Sequence edits in a minibinder against a bacterial LLM class F420-dependent oxidoreductase

Target, LLM class F420-dependent oxidoreductase (Bacteria; possibly one domain of the full protein): MRYGVVFPQIEFGNDVQAIRDYAQTAEGLGYDYLLAYDHVLGAHPERTPKLTGPYTWEHPFHEPMVFFGFLAAATTRLGLVTGILILPQRQTALVAKQTAEVDVLSGGRLRLGIGIGWNYVEYDSLGQDFKTRGRRTEEQIAVLRKLWTQPLVTHKSAHHVIDNAGINPLPVQRPIPIWFGGAADAVLERAARLGDGWMPAGRPPDDRMKGYLDQLGRHLAAAGRDRTRFGIDPWISIAGLGRDEVRRRVEAWRALGATHLAIDTMRAGFTSPKAHIEAIRGFREVFG

Starting binder, a 91-residue minibinder: MRRRRRIRDVDPQELYLVGANALNHSLQSLMEWIRENLEVPEEKVEEVALVIWDFAEEEIEKSEDEDEPFKPSEEELEKLREEAEEAAEEA

Predicted complex (target, then binder):
């Protein structure tokens, strides 16, 4: 099982040396990967119509491909994982280029978690059609895999036109692994058919999760794929949990067949980069 | 807000939208919002959060090809509120 850290984006700030220290400390402690979220724009909650909830314009998020370019230079073995990139709000060829660049600069350490998101404010501002985001995602995966593996691509579909063109450099990983976030049946079917893994995210290892894994297993069987060879990457928020409870959740995820498992130190009362660094140091032992 | 609300008194559209917003963040951020805004016993907060989270994720993902987001039926929204209230109560 591979172990990771969720970069504590909303609580870490922008001190570049501290960001470097966090990633290097995680690597030096034997964590296998760092996971970052993707959000381009946060709305003001009092916009018309209102958008209420825990995520707003005040929450900082680094742009993950640019961020990973920096981390690739600061580390040598640490995996760089999006959990998740909101793929259909982005231009496919540009994503292919950016992800290939991260993969080259990191020596093949990128793992691309994707989802469709919900934030129509982001879609509108990025100039991408919110309508069709599900259908467009499937085309985008096909186009990405062509662009990552072939020097020249000709492709025409409902949402894409590439006419005898290609990206250069190609990634080290051909193709780059694609994992899916989300738990609706359509997403689990899509992950089983098109993906390399599934990200349950911060969901606990409970009876609901067993149900989702059974459902995913049925879709994998229908696609002729072996569930034991499919990636599963949850993460555990440590907020409100002691180390013994975190260790019990690690063991429960191992029993459910998780292949990857990260910890998330956000919302646990850590108020500085140093505090987050010490938290990932102190919790490393829960993985054994 | 000075006072937490009973789930039965909350507009179920708000529960859905908060859940949807939390999907960009974490289940823990939804749990924190619940602690601050709803009358839910601490031991039930995670279960209530999962009811809201699962509903929001299903609705968002099944509407992936619709023109407008955030359009669960009034019946679905009422069922969300009922299930969240049931999750908050002791069995």
């Amino acid at each position: 099982m591979r172990y990771g850290v969720v970069f504590p984006q909303i609580e870490f700030g922008n001190d570049v040396q501290a960001i470097r220290d966090y990633a290097q400390t995680a690597e030096g402690l034997g964590y296998d990967y760092l996971l970052a979220y993707d959000h381009v724009l946060g709305a003001h909650p009092e916009r018309t119509p209102k958008l209420t909830g825990p995520y707003t314009w005040e929450h900082p998020f680094h742009e993950p491909m640019v961020f990973f370019g920096f981390l690739a230079a600061a580390t040598t073995r640490l995996g760089l994982v999006t959990g998740i990139l909101i793929l259909p709000q982005r231009q496919t060829a540009l994503v292919a280029k950016q992800t290939a660049e991260v993969d080259v600069l990191s020596g093949g350490r990128l793992r691309l978690g994707i989802g469709i998101g919900w934030n129509y404010v982001e879609y509108d501002s990025l100039g991408q059609d919110f309508k069709t985001r599900g259908r467009r995602t499937e085309e985008q995966i096909a186009v990405l895999r062509k662009l990552w593996t072939q020097p020249l691509v000709t492709h025409k579909s409902a949402h894409h036109v590439i006419d005898n063109a290609g990206i250069n450099p190609l990634p080290v990983q051909r193709p780059i692994p694609i994992w899916f976030g989300g738990a609706a049946d359509a997403v689990l079917e899509r992950a089983a058919r098109l993906g390399d893994g599934w990200m349950p995210a911060g969901r606990p290892p409970d009876d609901r999760m067993k149900g989702y894994l059974d459902q995913l297993g049925r879709h994998l069987a229908a696609a002729g794929r072996d569930r034991t060879r499919f990636g599963i990457d949850p993460w555990i928020s440590i907020a409100g949990l002691g180390r013994d409870e975190v260790r019990r959740r690690v063991e429960a995820w191992r029993a459910l067949g998780a292949t990857h498992l990260a910890i998330d130190t956000m919302r646990a009362g850590f108020t500085s980069p140093k505090a987050h660094i010490e938290a990932i140091r102190g919790f490393r032992e829960v993985f054994g | 807000m000075r006072r937490r609300r009973r789930i039965r008194d909350v507009d179920p559209q708000e529960l859905y939208l908060v859940g949807a917003n939390a999907l960009n963040h974490s289940l823990q951020s939804l749990m924190e919002w619940i602690r601050e805004n709803l009358e839910v016993p601490e031991e039930k907060v995670e279960e209530v959060a999962l009811v809201i989270w699962d509903f929001a994720e299903e609705e968002i993902e099944k509407s992936e090809d619709e023109d407008e987001p955030f359009k669960p039926s009034e019946e679905e929204l009422e069922k969300l509120r009922e299930e969240a209230e049931e999750a908050a109560e002791e069995a």

Nothing here was measured in a laboratory: the structures are computed models, and each effect is called from the interface score that a structure prediction model gives.

Round 1. With E32K and E64Q made together, the binder likely ranks far below the parent sequence, here the starting design. In the parent, E32 on binder helix 2 forms a salt bridge with target R267. E64, in the loop after helix 3, forms one with target R190, while its backbone hydrogen-bonds to target R133 and G134. The double edit leaves no reliable model of the complex, so no new contacts can be read. Lysine puts a positive charge near R267, and glutamine gives up the charge facing R190; either could plausibly hurt, and the pair does not separate them. The parent is unchanged.

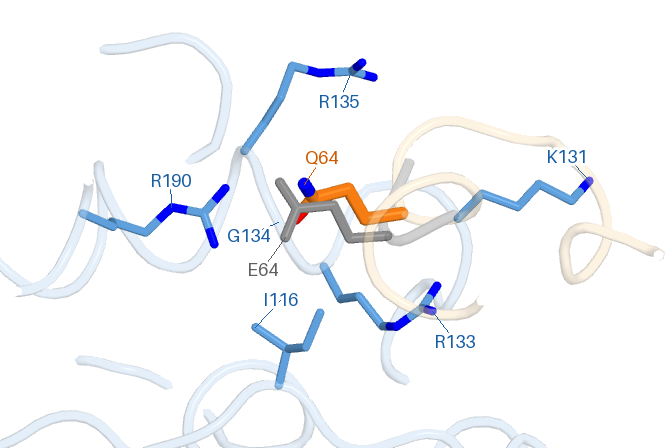
Close-up of E64Q, with the old side chain in gray, the new one in orange and target residues I116, K131, R133, G134, R135 and R190 in blue. Dashes in these pictures mark polar contacts in a single prediction; only those that persist from model to model count as bonds in the text.

Round 2. Note on S29G: predicted binding goes up. S29 sits on binder helix 2 and packs against target P54 and R267. Glycine, having no side chain, hardly meets either. Nearby, binder W33 now packs on target G53, but binder N24 loses its backbone hydrogen bond to target H39 and its packing on H39 and Y55. On balance the listed contacts do not explain the gain. S29G is carried forward into the parent sequence.

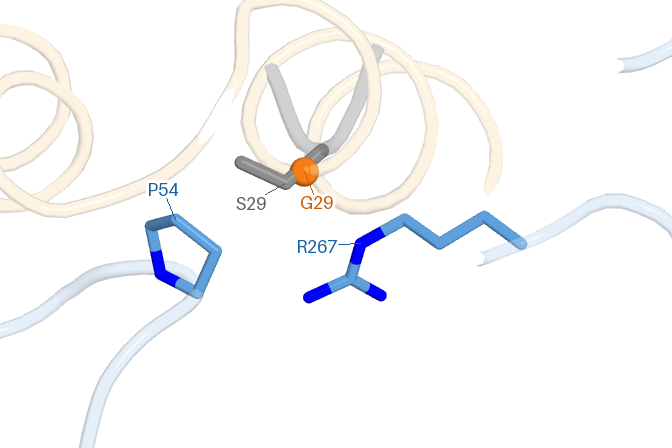
Close-up of S29G with target residues P54 and R267.

Round 3. By the model's reckoning, the E58V variant is about as good a binder as the parent sequence. E58, on binder helix 3, only grazes target A184 and D185, and V58 makes no lasting contact with the target. Little is lost at the position itself, which fits the flat result. Elsewhere, binder N21 stops packing on target T52, and the E64 backbone gives up its hydrogen bond with the G134 backbone. The edit is not kept.

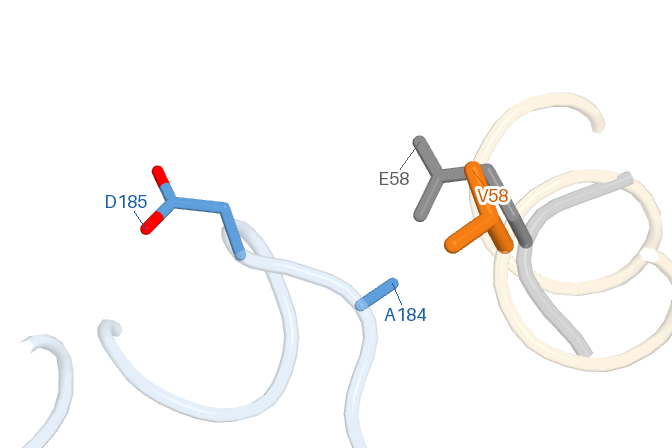
Close-up of E58V with target residues A184 and D185.

Round 4. Entry note: the L50I variant of this binder is predicted to bind the target less tightly than the parent sequence. L50 lies on binder helix 3 and packs on target P204 and R208; I50 packs on the same two residues. Binder E46 gains packing on P204, while the E64 backbone loses its hydrogen bond with the backbone of target R133. Leucine and isoleucine are equally greasy and differ in shape, so fit may matter here, though the contacts do not settle it. The parent keeps L50.

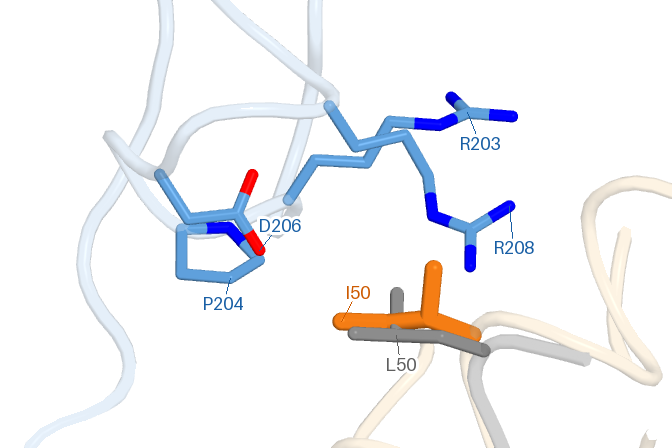
Close-up of L50I with target residues R203, P204, D206 and R208.

Round 5. Introduced into the binder, N24S gives a predicted affinity that is improved. In the current parent, N24 on binder helix 1 only brushes target Y37 and W118. S24 packs on target H39, Y55 and W118, its side chain hydrogen-bonds to W118, and its backbone hydrogen-bonds to H39. Binder H25 trades packing on target F61 for packing on R267, and E61 takes over from E57 the hydrogen bond to the A183 backbone. A small polar side chain appears to suit this spot, where it can sit close to the aromatic residues and still hydrogen-bond. N24S joins S29G in the parent sequence.

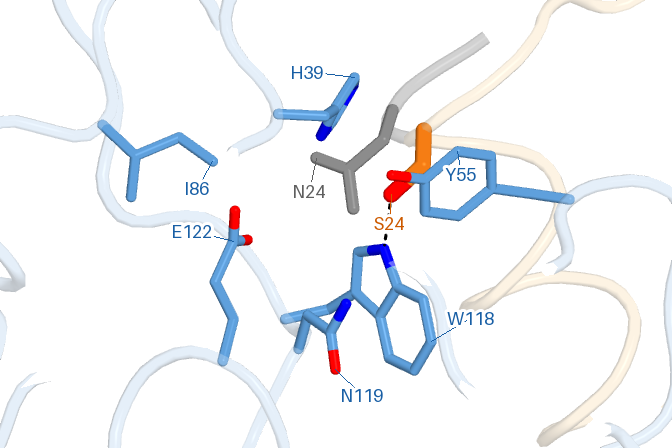
Close-up of N24S with target residues H39, Y55, I86, W118, N119 and E122.

Round 6. Grafting E64F onto the parent sequence is predicted to loosen its grip on the target. E64 packs on target R133 and G134, forms a salt bridge with R190 and pairs through its backbone with R133. F64 keeps only packing, on G134 and R190. Binder E61 picks up a salt bridge with R190, yet loses its hydrogen bonds to the A183 and A184 backbones and its packing on G182. The likely reason is that phenylalanine cannot replace a negative charge beside arginines. E64 stays.

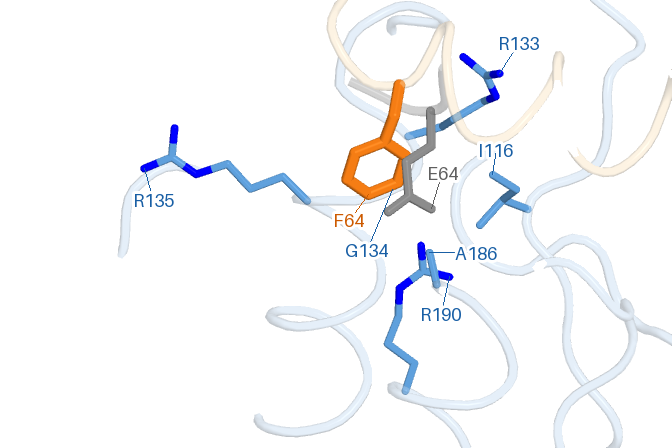
Close-up of E64F with target residues I116, R133, G134, R135, A186 and R190.

Round 7. With S24N and D65E made together, the binder likely ranks below the parent sequence. S24 gives way to an asparagine that only skims target Y37, I84, I86, G117 and W118, losing its hydrogen bonds to H39 and W118. D65, in the loop after binder helix 3, packs on target T132, G134 and R135, hydrogen-bonds to the backbones of G134 and R135, and forms a salt bridge with R135; E65 retains only the salt bridge. Both positions lose contacts, so this round cannot say how the blame divides. Neither edit is kept.

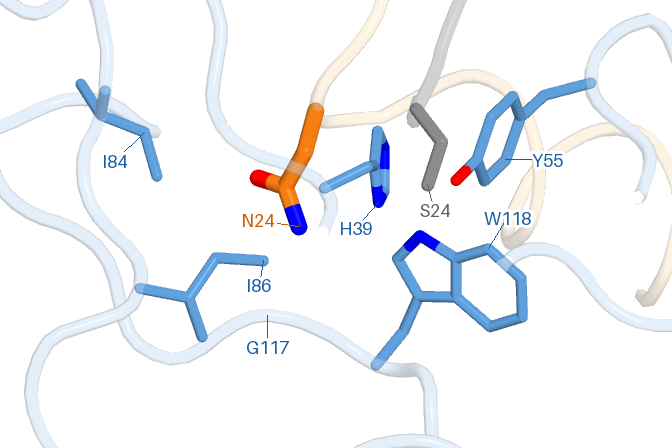
Close-up of S24N with target residues H39, Y55, I84, I86, G117 and W118.

Round 8. Note on A20H: predicted binding goes down. A20, on binder helix 1, packs on target W118 and hydrogen-bonds to it through its backbone. H20 does both as well, so the larger side chain adds no new partner. The visible losses lie on binder helix 3, where E61 gives up its packing on target G182 and its hydrogen bonds to the A183 and A184 backbones. Histidine's extra bulk may disturb the fit, but the local contacts do not show it. A20 remains.

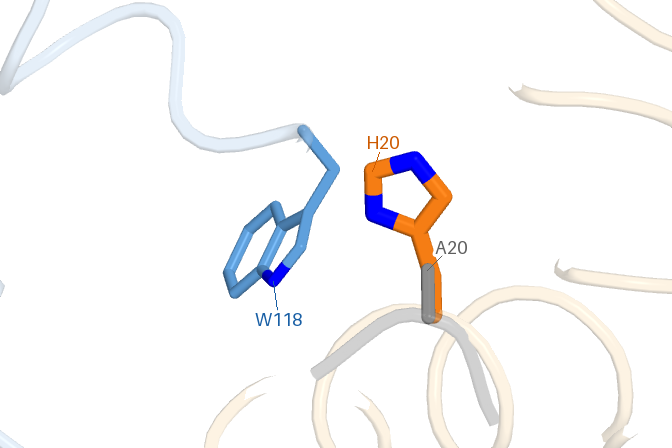
Close-up of A20H with target residue W118.

Round 9. By the model's reckoning, the V51T variant is about as good a binder as the parent sequence. V51, on binder helix 3, barely meets target R208, whereas T51 hydrogen-bonds to it. R208 already has a salt-bridge partner in binder E47, which may be why one more polar contact adds little. The parent keeps V51.

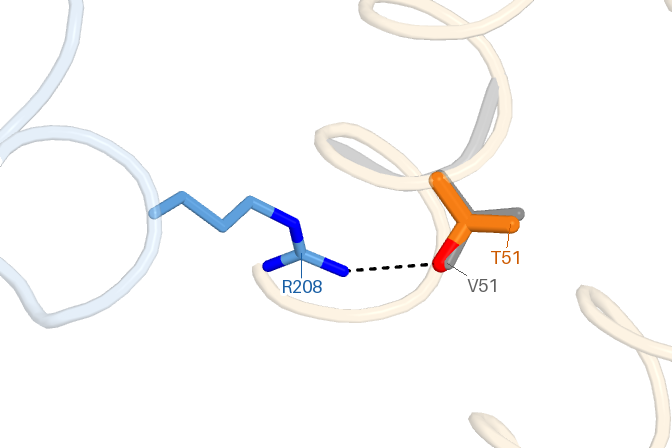
Close-up of V51T with target residue R208.

Round 10. Entry note: the variant of this binder carrying H25D and E32D is predicted to bind the target more tightly than the parent sequence. H25, on binder helix 1, packs on target I10, P54 and R267 and hydrogen-bonds to R267. D25 drops the I10 packing, still packs on P54, and forms a salt bridge with R267. On helix 2, D32 holds the salt bridge with R267 that E32 had. Two acids now face one arginine, a sensible match of charge, but the gain belongs to the pair and cannot be assigned to either edit. Both are carried forward, alongside S29G and N24S.

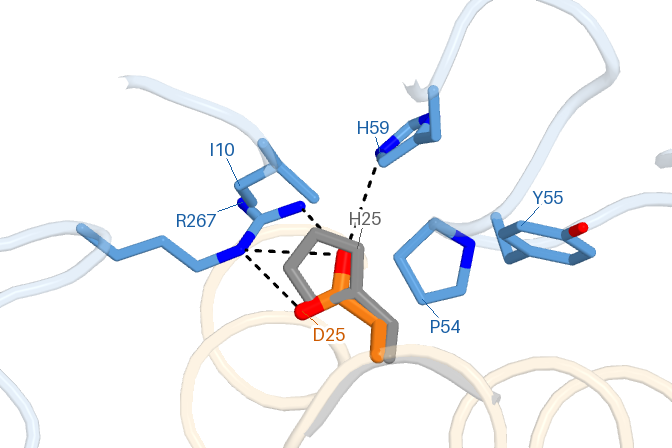
Close-up of H25D with target residues I10, P54, Y55, H59 and R267.

Round 11. Introduced into the binder, D25I gives a predicted affinity that is conserved, or nearly so. D25 packs on target P54 and forms a salt bridge with R267. I25 abandons both and packs instead on target Y55, H59 and F61, while binder Q28 loses its packing on R267. Greasy contact with the aromatic residues may roughly offset the lost charge pairing. The parent keeps D25.

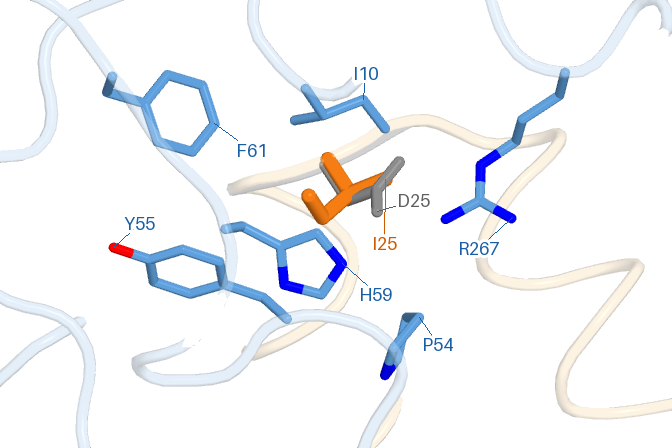
Close-up of D25I with target residues I10, P54, Y55, H59, F61 and R267.

Round 12. Grafting L30A and E47I together onto the parent sequence is predicted to loosen its grip on the target severely. L30, on binder helix 2, only grazes target P54, and A30 has no steady contact. E47, on helix 3, forms a salt bridge with target R208; I47 can merely pack on that arginine. On helix 1, V18 and A20 lose packing on target G53 and W118, and N21 loses its hydrogen bond to the Y55 backbone. Losing a charge opposite arginine is a plausible contributor, but the two edits are not separated. Neither is kept.

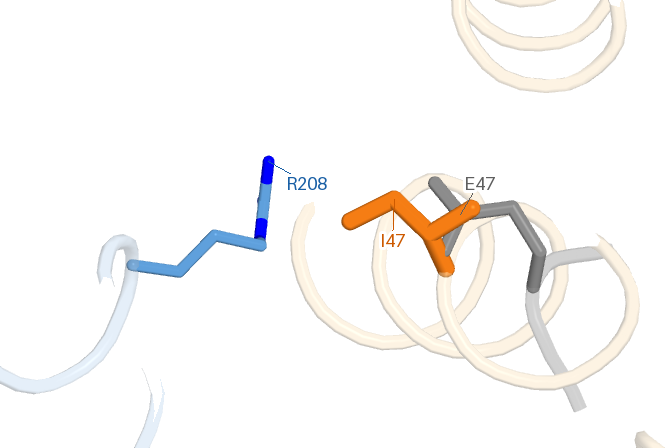
Close-up of E47I with target residue R208.

Round 13. With E57D and D67G made together, the binder likely ranks below the parent sequence. E57, on binder helix 3, packs on target G182 and forms a salt bridge with R203. D57 keeps both and adds a hydrogen bond to the A183 backbone. D67, in the loop beyond helix 3, barely reaches target K131, and G67 does no more. The clearer change is at binder E61, which loses its packing on G182 and its hydrogen bonds to the A183 and A184 backbones. Which edit is responsible is not resolved here, and the parent stands.

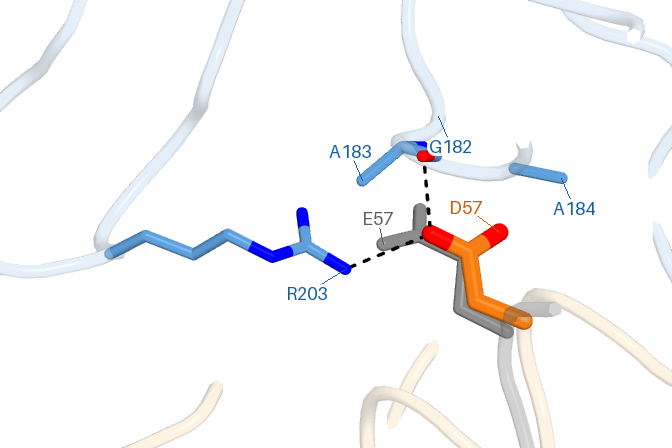
Close-up of E57D with target residues G182, A183, A184 and R203.

Round 14. Note on S24N: predicted binding goes down. This time the edit is alone. N24 packs on the same target residues as S24 (H39, Y55 and W118), and keeps the hydrogen bond to W118 and the backbone one to H39, losing only a side-chain hydrogen bond to H39. Binder A20 and N21 also stop packing on W118. The bulkier asparagine may fit less well beside W118, though the local differences are small. S24 stays.

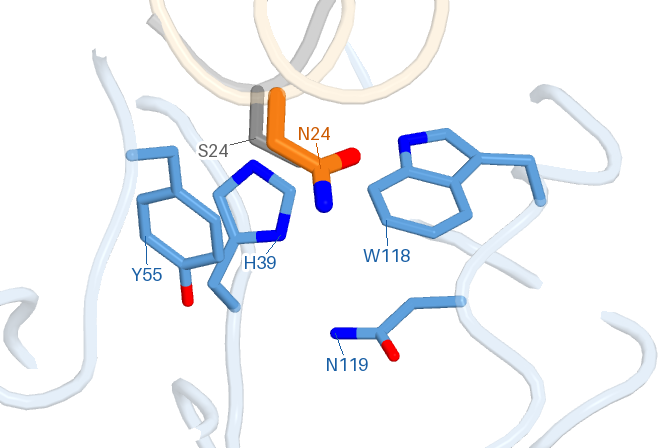
Close-up of S24N with target residues H39, Y55, W118 and N119.

Round 15. By the model's reckoning, the E57D variant is a weaker binder than the parent sequence. Tested without D67G, D57 again keeps its packing on target G182 and its salt bridge with R203, and again adds the hydrogen bond to the A183 backbone. Binder E61 once more loses G182 and the A183 and A184 backbones. The shorter acid seems to take A183 at the expense of its neighbor's contacts. The parent keeps E57.

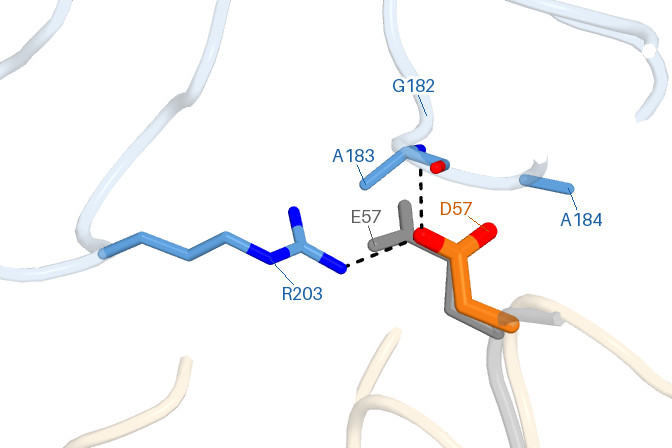
Close-up of E57D with target residues G182, A183, A184 and R203.

Round 16. Entry note: the E64F variant of this binder is predicted to bind the target less tightly than the parent sequence, which now includes D25 and D32. E64 packs on target I116 and G134, forms a salt bridge with R190 and pairs through its backbone with R133. F64 only touches F130 and R133 lightly. Neighboring D65 also loses its packing on T132 and G134 and its hydrogen bond to the G134 backbone. As before, an uncharged ring seems a poor substitute for an acid here. E64 stays.

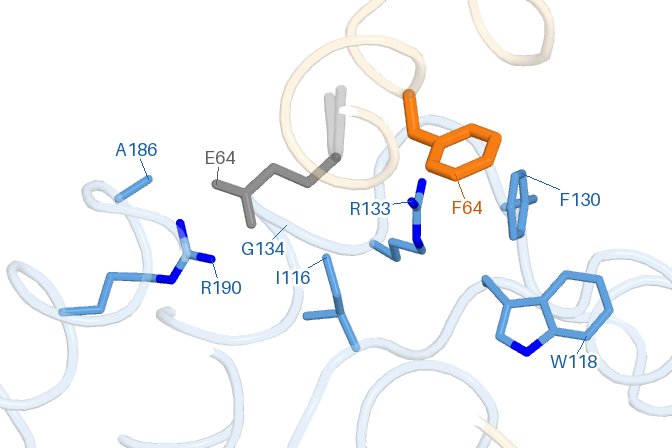
Close-up of E64F with target residues I116, W118, F130, R133, G134, A186 and R190.

The overall best design carries S29G, N24S, H25D and E32D, and is predicted to rank far above the starting binder: MRRRRRIRDVDPQELYLVGANALSDSLQGLMDWIRENLEVPEEKVEEVALVIWDFAEEEIEKSEDEDEPFKPSEEELEKLREEAEEAAEEA

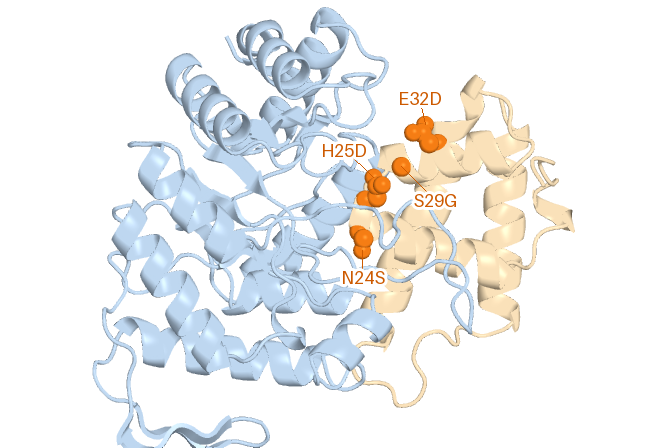
The whole final complex, with the target in pale blue, the binder in pale orange and the side chains that differ from the start as orange spheres.

What this target wants from a binder, as far as the predictions favor anything, is acids set opposite its arginines. At binder position 64, glutamate facing R190 is preferred to phenylalanine in both tests. At 57, glutamate is preferred to the shorter aspartate, apparently because E61 then keeps its hold on G182, A183 and A184. Position 32 accepts aspartate opposite R267, and lysine there is best avoided, although it was tried only alongside E64Q. Glutamate at 47, opposite R208, also looks worth keeping, but its replacement came paired with L30A. D65 makes many contacts near R135, yet its one edit was paired with S24N, so its preference stays open.

Around H39, Y55 and W118, the predictions favor small side chains: serine over asparagine at 24, and alanine over histidine at 20. Glycine is favored over serine at 29, for reasons the contacts do not reveal, and leucine over isoleucine at 50, against P204. Position 25 is flexible, with aspartate and isoleucine ranking about alike through different contacts. Positions 51 and 58 tolerate the changes tried. The main things to avoid are trading an acid that faces an arginine for a greasy residue, adding bulk beside W118, and assuming that a new contact will by itself improve binding.